A minibinder against a pentatricopeptide repeat protein

The target is a pentatricopeptide repeat-containing protein from Pentapetalae: MSAVMEYMQKYQYSWTSVTYNVLIDAFGRAGDLKQMEHLFRLMQSERIKPNCVTLCSLVRAYGQAGKADKIKGVLRFIDNSDVMLDTVFFNCLVDAFGRMECFAEMKDVLEMMKQKGCKPDKITYRTMVKAYSISGMKSHVKELQGLSESGWKSSIEDGEV

The starting design is an 86-residue minibinder: DDDEWFILDDDEDDDFRLDPEDIKRIIRILRRAIKNNDVDAIIRKAETTDNPVARSIIKILISAFDRRNIELLYIIIDRLEEILDQ

Predicted structure:
């Protein structure tokens, strides 16, 4: 309860904004992209700011539908807005691009995270490994596992007793 | 929107166009639509809803209604009720 209210206050959310996010997510999960997009346009025409929850729902829905060009449209929207992004949102991007086998774009998310001040975490790398594994790209799996271990082991080797 | 579009000081009124009672009304209307399977009657009731944002949302939800989407409407109702219980 208080965490949701604090989040709403920090991002100036209202009952209106939360309602749109619930609806957009529900239609997105159902694969009804037409109504999802209609609600998103209505949200913008009412001047209710989309947030990371909104954008995750869009990215997830477009990823499930194989609409990589629409995800790129979401990224252009982000570039023209003041939305605060977090690692959870970028993990949505990684998952969506990975499911679509858009591996170049999936890798580009890592650079985008760096530029936005977000550090890839265990979930980021695990999601990428899963995508490569399902696609049978074993060399990429080994490369990612080495990067994850090197970052962890490098920190430990310097401080190990 | 472009780089110069911004929400300046208007968040005070525009951000509170829906209140918890409006959300309860949306839930009530959705439950009636599911039970009665009478979309036209519910659309007419939506037209009498004073809040224009709530009216637009109800119309979208009802216009998307069909028997294959009943589970979706129940999911929406549950999520809205969870928010109201916060």
């Amino acid at each position: 309860m208080s965490a949701v209210m604090e989040y709403m206050q920090k991002y100036q959310y209202s009952w209106t904004s939360v309602t749109y996010n619930v609806l957009i997510d529900a239609f997105g999960r159902a694969g009804d992209l037409k109504q999802m997009e209609h609600l998103f346009r209505l949200m913008q025409s009412e001047r209710i700011k989309p947030n990371c929850v909104t954008l995750c729902s869009l990215v997830r829905a477009y990823g499930q539908a194989g609409k990589a060009d629409k995800i790129k449209g979401v990224l252009r929207f982000i570039d023209n807005s003041d939305v605060m992004l977090d690692t959870v949102f970028f993990n949505c991007l990684v998952d969506a691009f990975g499911r679509m086998e858009c591996f170049a774009e999936m890798k580009d998310v890592l650079e985008m995270m760096k530029q936005k001040g977000c550090k890839p975490d265990k979930i980021t790398y695990r999601t990428m490994v899963k995508a490569y594994s399902i696609s049978g790209m074993k060399s990429h799996v080994k490369e990612l596992q080495g990067l994850s271990e090197s970052g962890w082991k490098s920190s430990i080797e310097d401080g190990e007793v | 929107d472009d780089d110069e579009w911004f929400i300046l000081d208007d968040d005070e009124d525009d951000d509170f166009r829906l209140d918890p009672e409006d959300i309860k009304r949306i839930i009530r209307i959705l439950r009636r639509a599911i039970k009665n399977n009478d979309v036209d009657a519910i659309i007419r009731k939506a037209e009498t809803t004073d809040n224009p944002v709530a009216r637009s949302i109800i119309k979208i939800l009802i216009s998307a209604f069909d028997r294959r989407n009943i589970e979706l409407l129940y999911i929406i109702i549950d999520r809205l009720e969870e928010i109201l219980d916060q």

All structures and outcomes here are computed rather than measured, so every binding effect is a prediction.

The site is mostly helical. The target's Trp15, Tyr20, Val22, Leu23, Ala26, Phe27, Leu39 and Leu42 form a hydrophobic surface, bordered by its charged Asp25, Arg29, Asp32, Glu46 and Arg47. The binder covers it with helices 3 and 4, helped by helix 1 and the N-terminal loop. Each mutant is made from the best binder so far, the incumbent, and compared with it. Replacements are always in the binder.

The first mutant is Val53→Thr + Leu72→Ile. Val53, in helix 3, rests against the target's Tyr20 and Glu46, and Leu72, in helix 4, against its Ala26, Phe27 and Ala30. Bearing both replacements, the binder is predicted to bind more strongly, and it becomes the incumbent. The pose shifts: Thr53 keeps both neighbours and adds a hydrogen bond to target Glu46, while Ile72 meets target Phe27 and Ala30. Threonine is shaped like valine but has a hydroxyl, which may suit this polar border, though either replacement could be responsible.

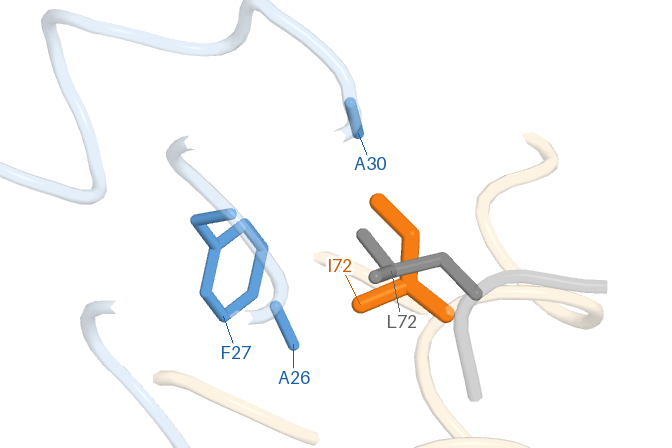
Leu72→Ile beside target Ala26, Phe27 and Ala30, with the old side chain gray, the new one orange and the target's residues blue. These views use one predicted model apiece and draw its polar contacts as dashes; the text counts only contacts that most of the models share.

In Phe6→Tyr + Ile76→Asp, the loop residue Phe6 has no lasting partner, while Ile76, in helix 4, lies on target Leu23 and Ala26. Computationally, this mutant binds far less favorably than the incumbent. It cannot be placed reliably on the target. The likelier cause is Asp76, since burying a carboxylate against hydrocarbon strips away its water without compensation.

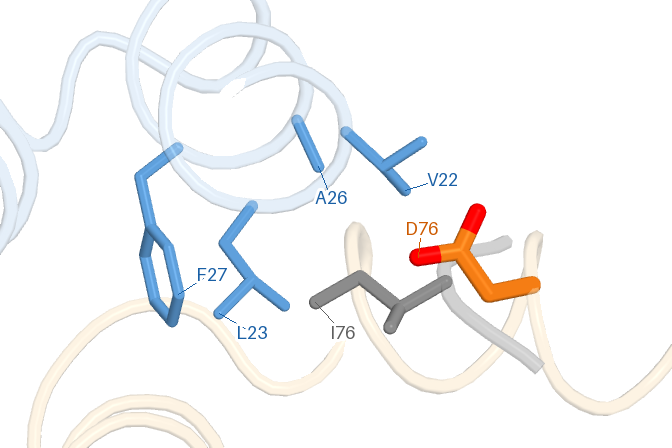
Ile76→Asp, overlaid on the earlier pose, with target Val22, Leu23, Ala26 and Phe27.

Ile60→Phe changes a helix 3 residue that touches target His38 and Leu39. Relative to the incumbent, predicted binding deteriorates sharply. No dependable pose emerges, so contacts cannot tell us why the ring fares badly in this sequence.

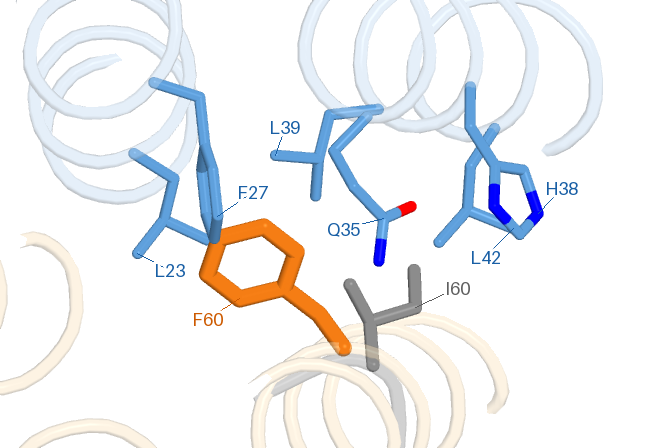
Ile60→Phe, overlaid on the earlier pose, with target Leu23, Phe27, Gln35, His38, Leu39 and Leu42.

Leu8→Phe alters a loop residue with no consistent target contact. With this replacement, the binder is expected to bind about as strongly as before, and the incumbent stays. Phe8 finds no partner either, and the loss of a contact between binder Leu84 and target Trp15 seems to cost little.

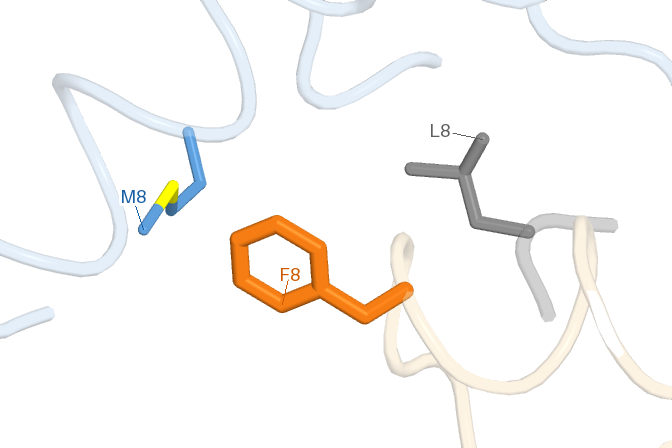
Leu8→Phe near target Met8, with the old binder overlaid on the new pose.

Ile75→Asp puts an acid at a helix 4 position that has no regular contact with the target. In the computation, the mutant binds more favorably than the incumbent and takes its place. Asp75 forms a salt bridge with target Arg29, and binder Arg79 now rests against target Asp25. Compare position 76: one step along a helix turns a side chain by about 100 degrees, apparently enough here to swap a hydrophobic floor for an opposite charge.

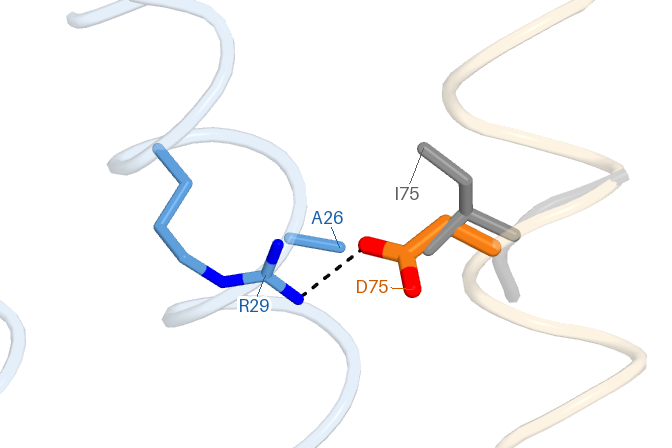
Ile75→Asp with target Ala26 and Arg29.

Next is Pro52→Glu + Ile72→Leu + Asp75→Glu. Pro52, in helix 3, grazes target Glu46, Ile72 now covers target Ala26, Phe27 and Ala30, and Asp75 pairs with target Arg29. Predicted binding persists about unchanged, so the incumbent is kept. In a shifted pose, Leu72 and Glu75 retain those partners, Glu52 has no steady one, and binder Arg67 gains a salt bridge to target Asp32. Positions 72 and 75 seem to tolerate close chemical relatives.

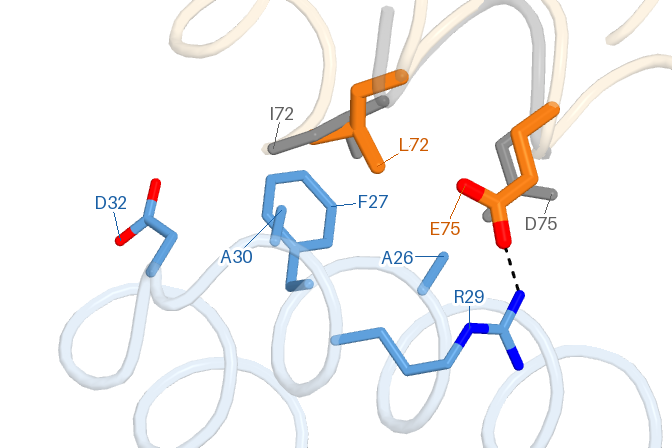
Ile72→Leu and Asp75→Glu with target Ala26, Phe27, Arg29, Ala30 and Asp32.

Consider Ile57→Lys + Ile72→His + Asp85→His. Ile57, in helix 3, sits on target Leu23 and Ile72 on target Ala26, Phe27 and Ala30, while Asp85, at the end of helix 4, has no lasting contact. Bearing these replacements, the binder is predicted to bind much less strongly. Its placement becomes uncertain. Making two hydrophobic contacts charged or polar is a plausible cause, but their effects cannot be separated.

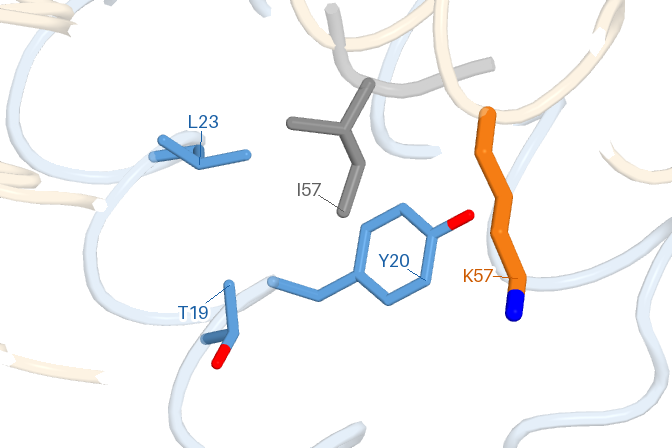
Ile57→Lys, overlaid on the earlier pose, with target Thr19, Tyr20 and Leu23.

Pro20→Ala + Ile57→Tyr changes the helix 1 proline lying against target Trp15, along with the isoleucine on target Leu23. Computationally, the mutant compares very unfavorably with the incumbent and has no reliable pose. Tyrosine may be too bulky or polar for position 57, or alanine may cover the tryptophan less well than the proline ring does.

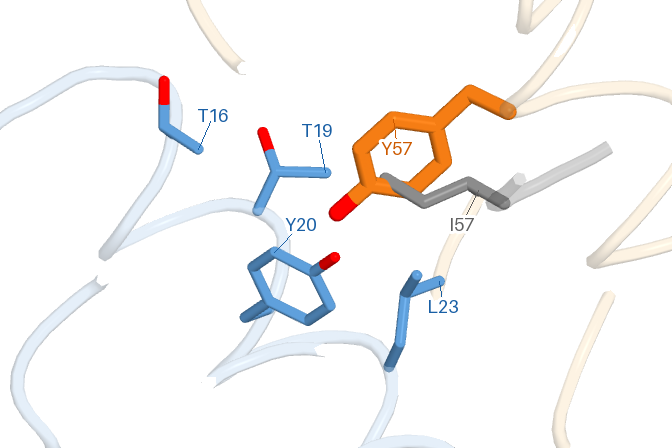
Ile57→Tyr, overlaid on the earlier pose, with target Thr16, Thr19, Tyr20 and Leu23.

In Arg17→Ile + Arg79→Glu, the loop residue Arg17 only brushes target Thr16. Arg79, in helix 4, touches target Val22 and forms a salt bridge with target Asp25, but also lies near the like charge of target Arg29. Relative to the incumbent, modelled binding deteriorates greatly, leaving no trustworthy pose. Glutamate would give up the bridge and could repel target Asp25, perhaps outweighing any attraction to the arginine. Ile17 may also contribute.

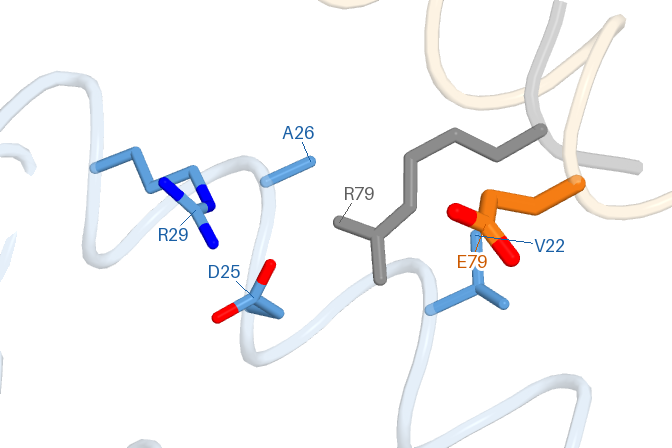
Arg79→Glu with target Val22, Asp25, Ala26 and Arg29.

Now take Thr53→Lys + Ser63→Thr + Gln86→Leu. Thr53 touches target Tyr20 and hydrogen-bonds to target Glu46. Ser63, in helix 3, and the terminal Gln86 just reach target Gln35 and Val4, respectively. Carrying all three, the binder is expected to bind far more weakly. No convincing complex is found. A long lysine may fit poorly beside target Tyr20 despite the nearby acid, but the other replacements cannot be ruled out.

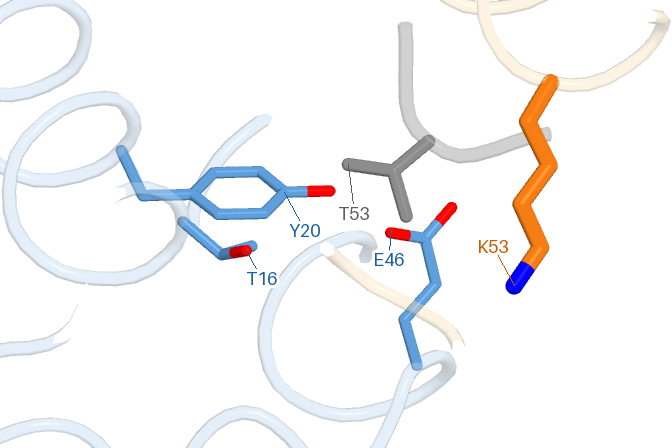
Thr53→Lys, overlaid on the earlier pose, with target Thr16, Tyr20 and Glu46.

In Ile43→Glu + Pro52→Arg + Ile60→Phe, Ile43 of helix 2 has no regular target partner, Pro52 grazes target Glu46, and Ile60 touches target His38 and Leu39. Computationally, this mutant binds more favorably and becomes the incumbent. The pose shifts, and Phe60 reaches target Phe27 and Gln35 as well as His38 and Leu39. Glu43 makes no steady contact, Arg52 only skims target Glu46, and Thr53 loses its contact and hydrogen bond with that residue.

Recall that Ile60→Phe alone is predicted to be very damaging. Its effect evidently depends on one or both companions, which may favor a pose that accommodates the ring, although their own contacts do not show how.

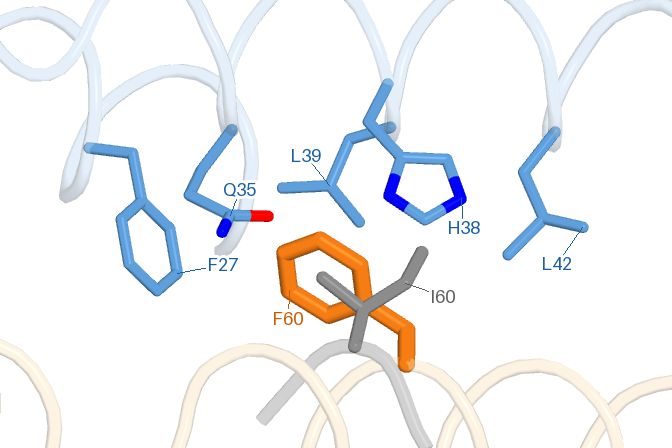
Ile60→Phe with target Phe27, Gln35, His38, Leu39 and Leu42.

Ile76→Glu replaces a side chain now resting on target Leu23, Ala26 and Phe27. Against the incumbent, predicted binding falls steeply, and the binder has no well-defined position. This single replacement supports the earlier suspicion about Asp76: the hydrophobic patch appears to reject an acid of either length.

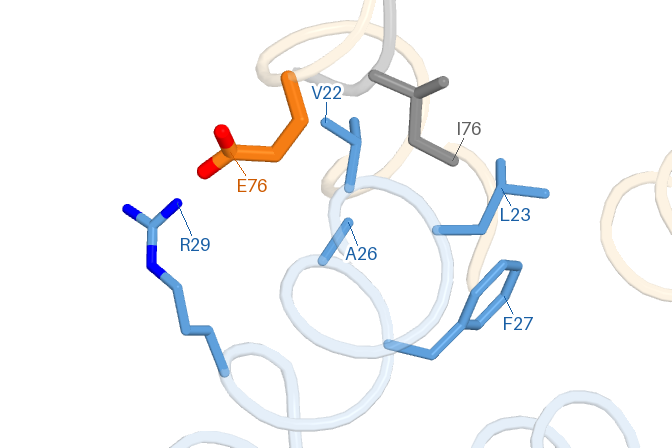
Ile76→Glu, overlaid on the earlier pose, with target Val22, Leu23, Ala26, Phe27 and Arg29.

The next mutant is Glu12→Arg + Asn69→His + Arg79→Leu. Glu12, in the loop, lies against target Arg47, Asn69, in helix 4, lightly meets target Phe27 and Asp32, and Arg79 pairs with target Asp25. Bearing these replacements, the binder is predicted to bind much less strongly. Without a reliable pose, we can only infer that Arg12 may repel target Arg47 and that losing the bridge at 79 is costly. Both mutants lacking Arg79 fare badly, though neither isolates it.

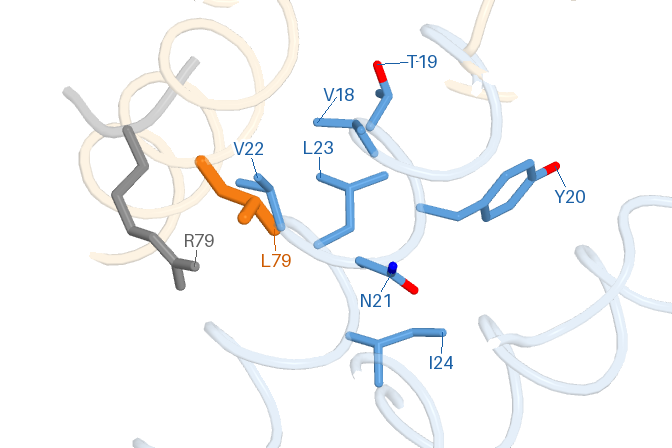
Arg79→Leu, overlaid on the earlier pose, with target residues Val18 through Ile24.

Glu21→Val changes a helix 1 residue with no lasting target contact. In the computation, the mutant binds comparably to the incumbent, which stays. Val21 is likewise unengaged, probably explaining the indifference.

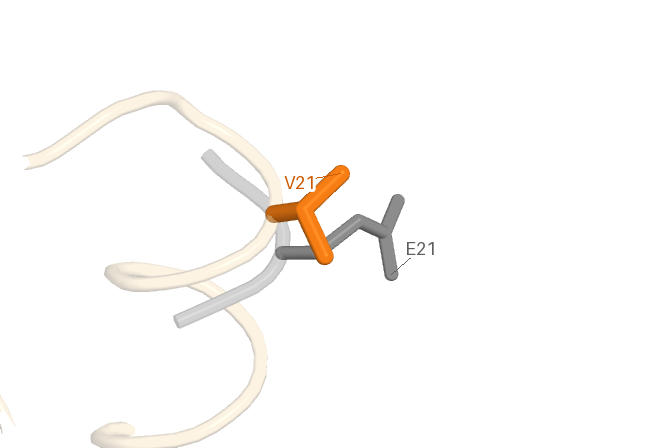
Glu21→Val, with no target residue close enough to be drawn.

Asp19→Thr alters a loop residue that has no regular partner on the target. Relative to the incumbent, predicted binding is essentially unchanged, and the replacement is not kept. The pose shifts, but Thr19 gains no steady contact, so this side chain seems to matter little.

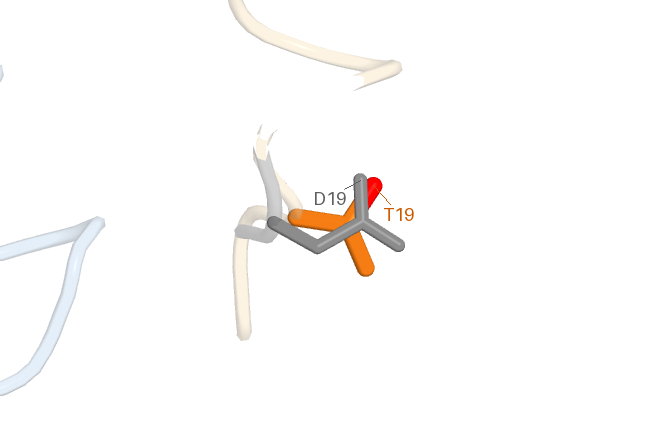
Asp19→Thr, with no target residue close enough to be drawn.

Ser56→Asn changes a helix 3 residue that touches target Leu42 and hydrogen-bonds to target Glu46. Bearing it, the binder is expected to bind with about the same strength, and the incumbent stands. Asn56 keeps both interactions, suggesting that either small donor serves. Thr53 regains its hydrogen bond to target Glu46 without evident benefit.

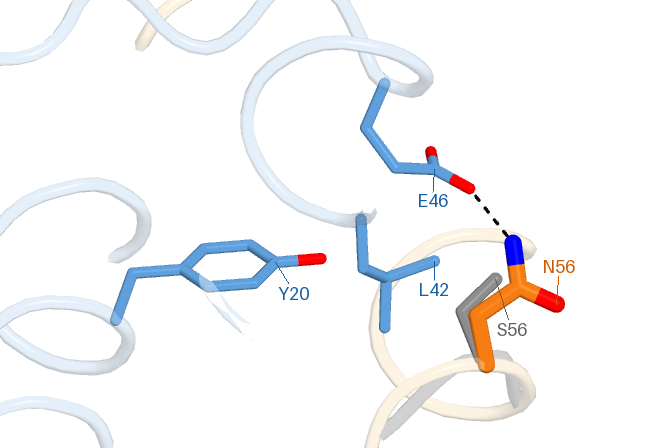
Ser56→Asn with target Tyr20, Leu42 and Glu46.

The best design overall carries Ile43→Glu + Pro52→Arg + Val53→Thr + Ile60→Phe + Leu72→Ile + Ile75→Asp. Its interface is modelled with confidence, and it is predicted to bind far better than the start.

Its sequence is: DDDEWFILDDDEDDDFRLDPEDIKRIIRILRRAIKNNDVDAIERKAETTDNRTARSIIKFLISAFDRRNIEILYDIIDRLEEILDQ

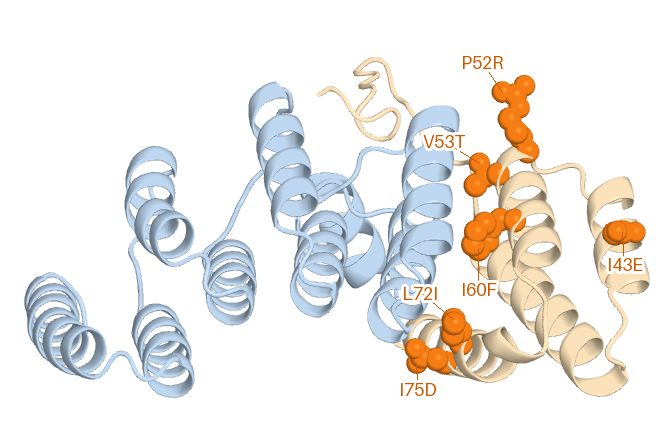
The final complex, with the target pale blue, the binder pale orange and the side chains that differ from the start as orange spheres.

The predictions favor a hydrophobic core over the target's Tyr20, Leu23, Ala26, Phe27 and Ala30, supplied by binder Ile57, Ile76 and an isoleucine or leucine at 72. Position 60 extends it toward target His38 and Leu39, with phenylalanine favored only in the design that also has Glu43 and Arg52. Binder Leu18, Pro20, Ile23 and Ile83 surround target Trp15, and Leu80 covers target Thr19 and Val22. In the final model the loop also places Trp5 on target Phe40 and Leu58, Glu4 by target Arg41 and Glu12 by target Arg47, though none of these is tested alone.

Around the core, the predictions favor an acid at 75 for target Arg29, probably arginine at 79 for target Asp25, and a small hydrogen-bond donor at 56 for target Glu46. Positions 8, 19 and 21 tolerate the changes tried. The clearest thing to avoid is an acid at 76. On the less direct evidence of combined replacements, the predictions also disfavor lysine or tyrosine at 57, histidine at 72, lysine at 53 and the loss of Arg79.